# Side-Chain Replacements in an Antibody Fv Against Immunity Protein 50

The target was Immunity protein 50 from Cytophagaceae, possibly a single domain of it: MNFDDYYWHDSTLKSINIDRSNPGHNDSIVLEIEWYGTGISKLIFQDVYKAKFDLNFGIIAQESILDAYSTKEDEELYLLATKWTGVFPVHELTCYVINTNSTVGQLKICAKGFTIDDKN

The starting Fv, numbered sequentially along each chain, was: VH: QVQLVESGGGLVKPGGSLRLSCAASGFTITNNFMSWVRQAPGKGLEWVGRILNKAASYTTDYAAPVKGRFTFSRDDSKNTLYLQMSSLKTEDTALYYCTTTDVENDDIDSVKAYWGQGTLVTVSS VL: DIQMTQSPSSLSASVGDRVTITCRASQSIYFVLNWYQQKPGKAPKFLIYAASRLAGGVPSRFRGSGSGTDFTLTISSLQPEDFATYYCQQLYVIPLTFGQGTKVEIK

Here is the predicted structure of the unmutated complex.
Amino acid sequence: MNFDDYYWHDSTLKSINIDRSNPGHNDSIVLEIEWYGTGISKLIFQDVYKAKFDLNFGIIAQESILDAYSTKEDEELYLLATKWTGVFPVHELTCYVINTNSTVGQLKICAKGFTIDDKN
Amino acid sequence: QVQLVESGGGLVKPGGSLRLSCAASGFTITNNFMSWVRQAPGKGLEWVGRILNKAASYTTDYAAPVKGRFTFSRDDSKNTLYLQMSSLKTEDTALYYCTTTDVENDDIDSVKAYWGQGTLVTVSS
Amino acid sequence: DIQMTQSPSSLSASVGDRVTITCRASQSIYFVLNWYQQKPGKAPKFLIYAASRLAGGVPSRFRGSGSGTDFTLTISSLQPEDFATYYCQQLYVIPLTFGQGTKVEIK
Repeated sequence: MNFDDYYWHDSTLKSINIDRSNPGHNDSIVLEIEWYGTGISKLIFQDVYKAKFDLNFGIIAQESILDAYSTKEDEELYLLATKWTGVFPVHELTCYVINTNSTVGQLKICAKGFTIDDKN
Repeated sequence: QVQLVESGGGLVKPGGSLRLSCAASGFTITNNFMSWVRQAPGKGLEWVGRILNKAASYTTDYAAPVKGRFTFSRDDSKNTLYLQMSSLKTEDTALYYCTTTDVENDDIDSVKAYWGQGTLVTVSS
Repeated sequence: DIQMTQSPSSLSASVGDRVTITCRASQSIYFVLNWYQQKPGKAPKFLIYAASRLAGGVPSRFRGSGSGTDFTLTISSLQPEDFATYYCQQLYVIPLTFGQGTKVEIK
């Protein structure tokens, strides 16, 4: 199932986990998503080369998702190419974007891919 | 004022050696990848290669026609890039430019490219 | 290696004409492409980056478009200072290859 095929609208972002204890060897980001009307999943982004998070705090509301998509044509990939082509595998990266609704924020993750770990 | 100034070009016989310099002013090259591009008389632009920054261990990449004959180096304390050429061939005759892309604060709207005016290398018997 | 093929190799045009130059990559580079302008005896000048973004100080008559393998540089109303050679360059994979150039000449 492709990133764009999940039911993002009105799902809830529950947590963001970034482990920086072993950079270069463990460059992953884990998102916990509560899907609208169904269960909770962990999205595990592997081989993350860049992330930008624009997060707004202080709003008493669930962190609802407006939409999300993946693209090979995000400007962050051009910036990575300008600096790092031939050093990092920039041509293997995809940019994953999640726009939040209630907080009007954005998560952007440039990675080789993601896996999903559903709770039973 | 940002400026890149190449020097060290000249006339050399096939099999000879030459060392080019590229002096930067108006910005520091420390965090930039630095590139060489050449242009044979009346011809188009040809990427020669690049040298990365300290964070990338000054790694070098060369175009196939020059690999093994050209060596890039840099001295960040002197804000200067070097190109050591050896085993020169007539097809190396070109105007040699140094160039770099500069990005401030990782901002797509800040992207700039700086080019020198070039230094001419003529390889002729 | 990714080959960049420009078309046409040269063209003649009058002041005020709309000029279109194409650049084709031998495989997808998505949008990781720059355009440069070079006048005789001068260094190349940064014109367009990321396929469609104008570099600082570049007049709005210049437009870049395309993605994947097919890219276009358009000059909506050619001015006397636009007579030059134009190059595309891909920055997607090493080596960072240029197109062969398109020379824009007066009449």

Plausible as they may seem, all structures and binding effects here are predictions, not measurements.

## Trial 1: Heavy-chain Asn31 to Asp

The computed result of replacing heavy-chain Asn31 with Asp was essentially unaltered binding. Neither side chain at this CDR-H1 position made steady contact with the target, so the added negative charge apparently had no partner. The starting design remained the running best.

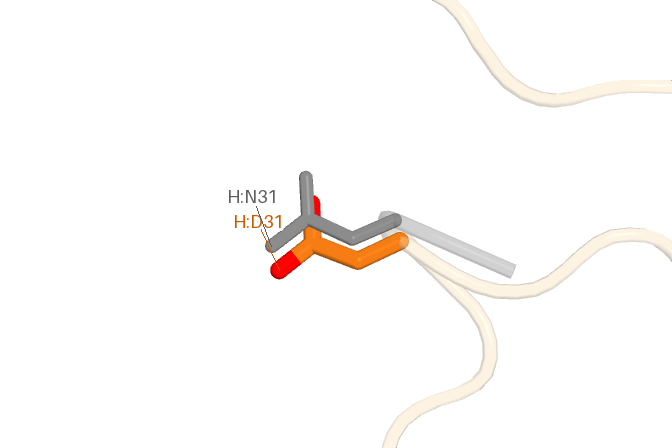
Heavy-chain Asn31 to Asp, with no target residue near enough to draw; close-ups show old side chains in gray, new ones in orange and target residues in blue. The close-ups each come from a single predicted structure, whose polar contacts are dashed; the discussion ignores those that don't recur across predictions.

## Trial 2: Heavy-chain Ile108 to Leu

The heavy-chain Ile108 to Leu variant was predicted to perform worse than the running best. Ile108, in CDR-H3, had rested against Glu75, Tyr78 and Leu79 on a target helix. With Leu, the complex could not be modelled confidently. The two side chains are equal in size but branch at different carbons, suggesting that shape mattered here as well as hydrophobicity. Ile108 stayed.

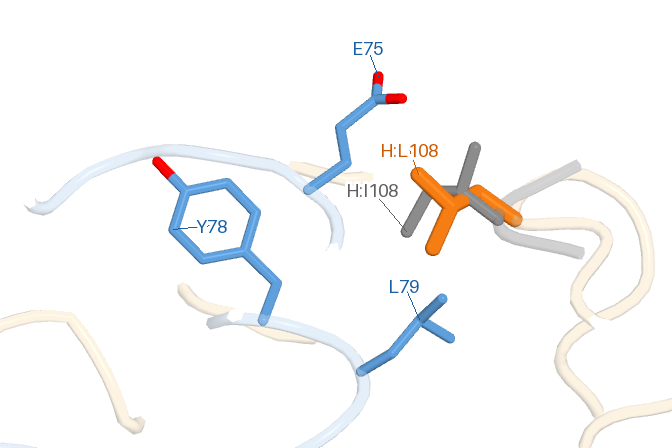
Heavy-chain Ile108 to Leu, beside target Glu75, Tyr78 and Leu79.

## Trial 3: Heavy-chain Phe33 to Lys and Ile108 to Gln

Put simply, replacing heavy-chain Phe33 with Lys and Ile108 with Gln made the modelled binder stick less tightly. Phe33, in CDR-H1, had lain against target Lys83 and Trp84, and Ile108 against the same helix. The variant had no reliable binding arrangement. Both replacements put polar groups where nonpolar ones had fitted, and Lys may also have repelled target Lys83, but their effects could not be separated. Neither was kept.

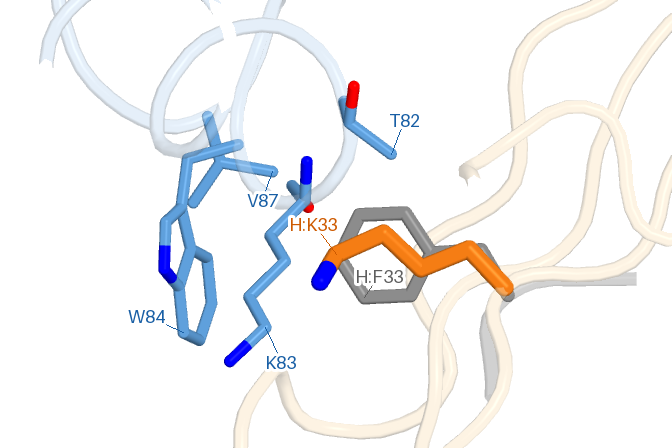
Heavy-chain Phe33 to Lys, laid onto the earlier design's pose, with target Thr82, Lys83, Trp84 and Val87.

## Trial 4: Heavy-chain Ala56 to Val

Placed in the running best, heavy-chain Ala56 to Val seemed favorable to predicted binding. Ala56, in CDR-H2, had made no consistent contact, whereas Val just reached target Trp84 and Val87. Its two extra methyl groups probably began to cover this hydrophobic patch. The variant became the running best.

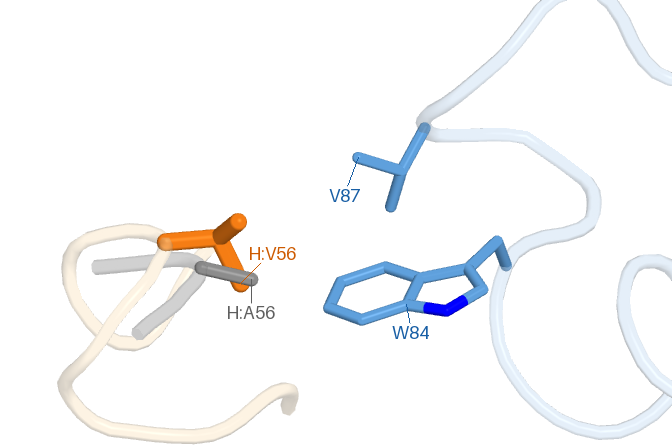
Heavy-chain Ala56 to Val, near target Trp84 and Val87.

## Trial 5: Heavy-chain Asp106 to Met

For heavy-chain Asp106 to Met, the computation gave weaker binding. In the running best, this CDR-H3 aspartate formed salt bridges with target Lys50, Lys52 and Lys83 and a backbone hydrogen bond to Lys52, despite lying near the like-charged Glu76.

Met gave these up and settled against target Leu79 and Leu80. Elsewhere, heavy-chain Asn31 gained a backbone hydrogen bond to target Lys83, and heavy-chain Val103 met target Thr82. These gains apparently could not repay the lost charge pairing, and Asp106 was retained.

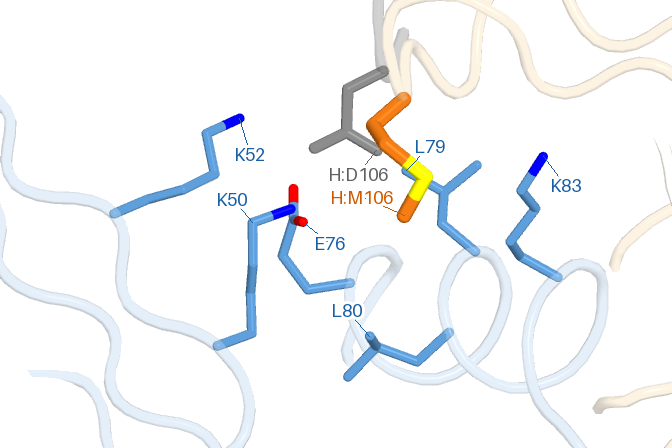
Heavy-chain Asp106 to Met, among target Lys50, Lys52, Glu76, Leu79, Leu80 and Lys83.

## Trial 6: Light-chain Val93 to Gln

The light-chain Val93 to Gln variant performed on par with the running best in the prediction. Val93, in CDR-L3, had leaned on target His91, while Gln only grazed target Thr85. The valine contact therefore seemed to contribute little, but with nothing gained, Val93 stayed.

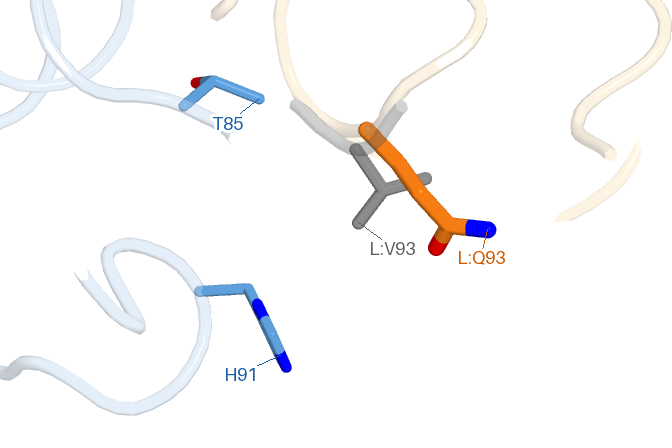
Light-chain Val93 to Gln, with target Thr85 and His91.

## Trial 7: Heavy-chain Asp107 to Glu and light-chain Arg53 to Lys

With heavy-chain Asp107 replaced by Glu and light-chain Arg53 by Lys, the binder was expected to stick much as before. Either acid at this CDR-H3 position merely brushed target Leu79. In CDR-L2, Lys kept the salt bridge that Arg had made to target Glu75 and also lay against that residue. Preserving both charges probably explained the tolerance. Neither replacement was carried forward.

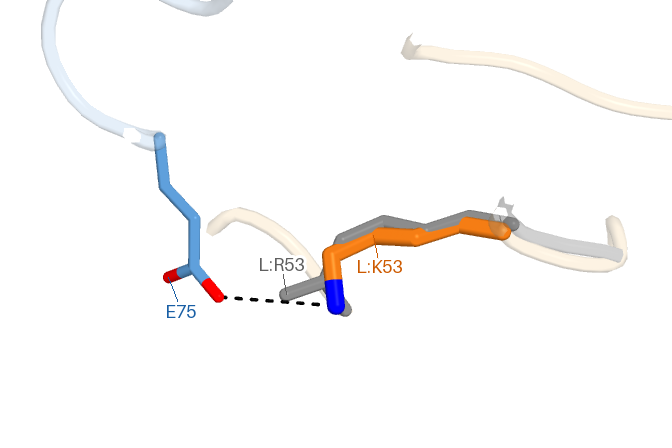
Light-chain Arg53 to Lys, facing target Glu75.

## Trial 8: Heavy-chain Val56 to Ile

Heavy-chain Val56 to Ile appeared inconsequential for predicted binding. Ile made fuller contact with target Trp84 and Val87 than Val had, yet this brought no clear advantage. Val may already have captured most of what the patch offered, and it remained in the running best.

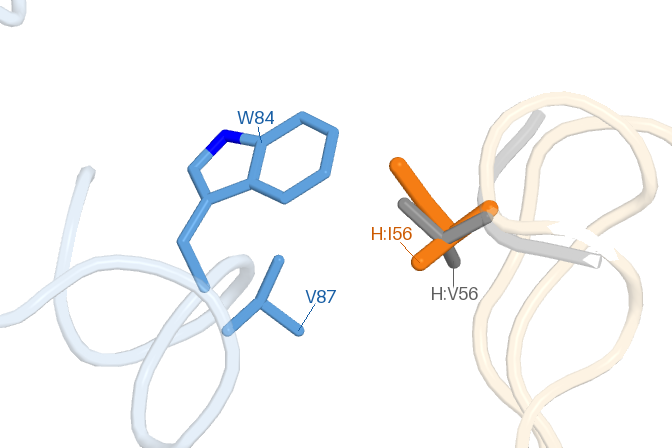
Heavy-chain Val56 to Ile, beside target Trp84 and Val87.

## Trial 9: Heavy-chain Asn53 to Asp

Tighter binding was computed for heavy-chain Asn53 to Asp. Asn53, in CDR-H2, had lacked a steady partner, but Asp formed a salt bridge with target Lys83. Heavy-chain Asn31 also gained a backbone hydrogen bond to that lysine, while heavy-chain Thr101 lost contact with target Thr82. The same chemical change had made no difference at heavy-chain position 31, so the benefit likely came from placing the charge within reach of a partner. This became the running best.

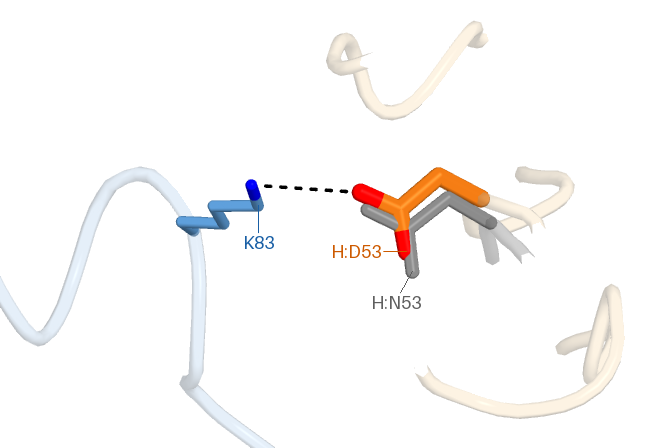
Heavy-chain Asn53 to Asp, next to target Lys83.

## Trial 10: Heavy-chain Arg50 to Asp

Against the target, the heavy-chain Arg50 to Asp variant was predicted to fare worse than the running best. Arg50, in CDR-H2, had hydrogen-bonded to the backbone of target Thr85. Asp, shorter and normally unable to donate such a bond, found no steady contact.

Heavy-chain Asn31 and Asp53 both lost their bonds to target Lys83, and heavy-chain Phe33 shifted from target Trp84 to Thr82. Heavy-chain Leu52 and Val56 gained contact with target Trp84 and Val87, respectively, but apparently did not compensate. Arg50, which seemed to help position its neighbors, was kept.

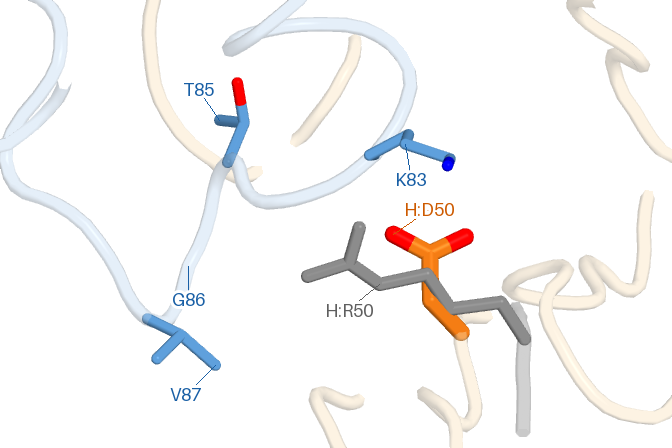
Heavy-chain Arg50 to Asp, with target Lys83, Thr85, Gly86 and Val87.

## Trial 11: Light-chain Tyr30 to His and Val32 to Ile

Together, light-chain Tyr30 to His and Val32 to Ile made the binder stick more tightly in the model. Both lie in CDR-L1. His rested against target Lys72 as Tyr had, while Ile kept valine's contact with target Tyr78 and extended to Ala81. Heavy-chain Thr101 and light-chain Val93 also regained contact with target Thr82 and His91, respectively. Better filling along the helix was a plausible cause, though neither replacement was tried alone. Both entered the running best.

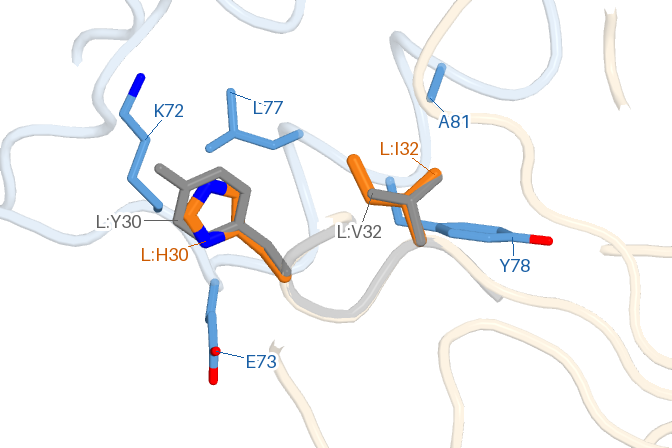
Light-chain Tyr30 to His and Val32 to Ile, with target Lys72, Glu73, Leu77, Tyr78 and Ala81.

## Trial 12: Light-chain Tyr92 to Trp

Light-chain Tyr92 to Trp seemed unfavorable to predicted binding. Tyr92, in CDR-L3, had both lain against target His91 and hydrogen-bonded to its backbone. Trp touched target Val90 and His91 but lost the hydrogen bond, and light-chain Val93 lost its own contact with His91. A larger ring was apparently no substitute for a well-placed hydroxyl, so Tyr92 stayed.

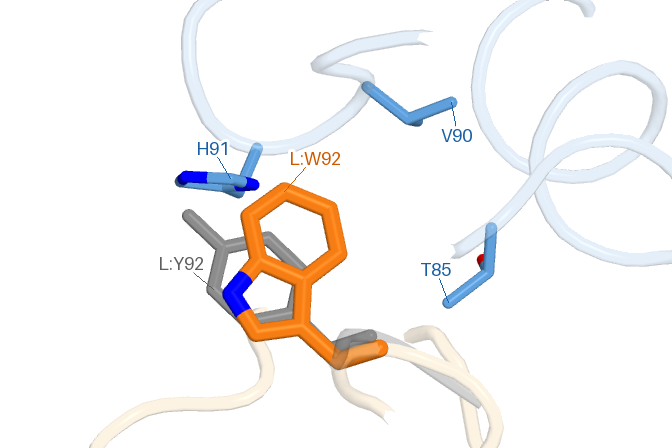
Light-chain Tyr92 to Trp, near target Thr85, Val90 and His91.

## Trial 13: Heavy-chain Leu52 to His

The computation indicated tighter binding for heavy-chain Leu52 to His. Leu52, in CDR-H2, had only skimmed target Val87, whereas the His ring sat against it. Heavy-chain Arg50 added a hydrogen bond to the backbone of target Thr82, heavy-chain Val56 closed on target Val87, and light-chain Ile94 met target Gly86. The flat ring may have let this whole region seat more closely. The variant became the running best.

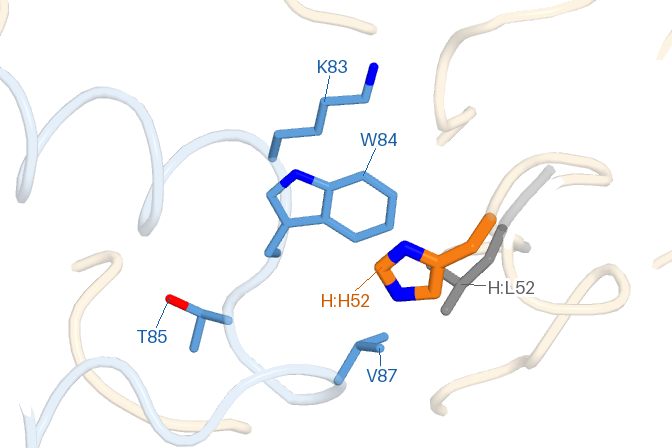
Heavy-chain Leu52 to His, with target Lys83, Trp84, Thr85 and Val87.

## Trial 14: Heavy-chain Asn31 to Asp

In this newer background, the heavy-chain Asn31 to Asp variant was predicted to perform on par with the running best. The position now made a backbone hydrogen bond to target Lys83, and Asp preserved it without adding a salt bridge. The choice between these side chains again seemed to matter little, and Asn31 remained.

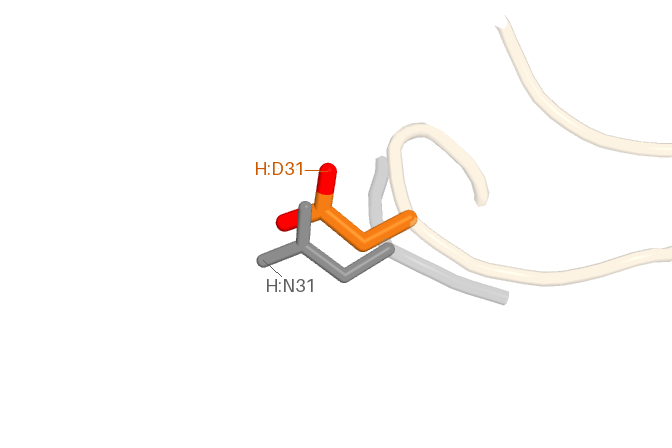
Heavy-chain Asn31 to Asp, with no target residue close enough to be drawn.

## Trial 15: Light-chain Ile94 to Leu and Leu96 to Val

Replacing light-chain Ile94 with Leu and Leu96 with Val left the modelled binder sticking about as before. In CDR-L3, Leu94 kept the contacts with target Thr85 and Gly86, but the shorter Val96 no longer reached Thr85. Heavy-chain His52 gained contact with target Lys83 and a hydrogen bond to its backbone. Heavy-chain Val103 met target Thr82, while heavy-chain Arg50 lost its bond there. Gains and losses may have cancelled, and neither replacement was kept.

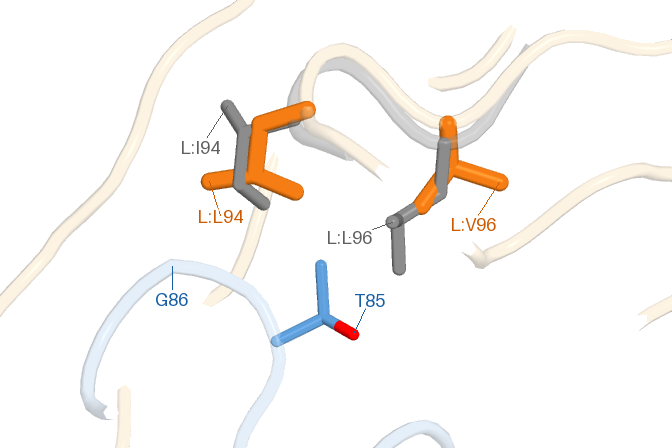
Light-chain Ile94 to Leu and Leu96 to Val, beside target Thr85 and Gly86.

## What this target wants from a binder

The overall best design, from trial 13, was: VH: QVQLVESGGGLVKPGGSLRLSCAASGFTITNNFMSWVRQAPGKGLEWVGRIHDKAVSYTTDYAAPVKGRFTFSRDDSKNTLYLQMSSLKTEDTALYYCTTTDVENDDIDSVKAYWGQGTLVTVSS VL: DIQMTQSPSSLSASVGDRVTITCRASQSIHFILNWYQQKPGKAPKFLIYAASRLAGGVPSRFRGSGSGTDFTLTISSLQPEDFATYYCQQLYVIPLTFGQGTKVEIK

It carried heavy-chain Leu52 to His, Asn53 to Asp and Ala56 to Val, plus light-chain Tyr30 to His and Val32 to Ile. Its predicted binding was far better than the starting design's, and its interface was modelled with confidence.

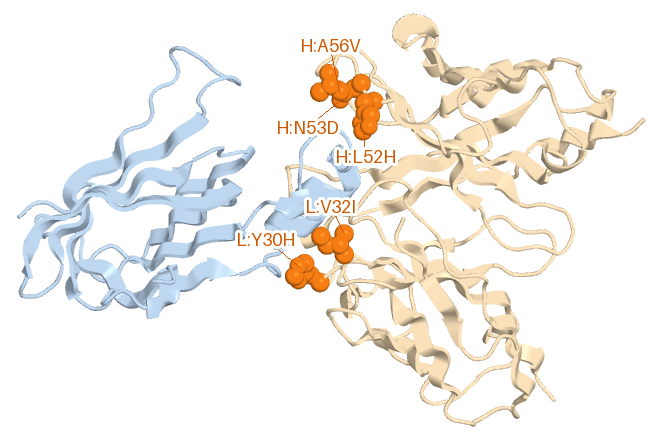
The whole final complex, with the target in pale blue, the binder in pale orange and side chains that differ from the start as orange spheres.

The predictions favored a close, largely nonpolar fit along the target helix from Glu75 to Trp84. Target Tyr78 was central, surrounded by heavy-chain Ile108 and light-chain Phe31, Ile32, Tyr49 and Ala50, and hydrogen-bonded to light-chain Asn34. Heavy-chain Phe33 covered target Thr82 and Lys83. Further along, target Trp84 and Val87 suited Val or Ile at heavy-chain position 56, with His at position 52.

They also favored charges with direct partners: heavy-chain Asp106 for target Lys50 and Lys52, heavy-chain Asp53 for target Lys83, and a basic light-chain residue 53 for target Glu75. Heavy-chain Arg50 and light-chain Tyr92 supplied hydrogen bonds to the target backbone.

The predictions argued against reshaping heavy-chain Ile108, reversing the charge of heavy-chain Arg50, or trading the polar bonds of heavy-chain Asp106 or light-chain Tyr92 for hydrophobic bulk.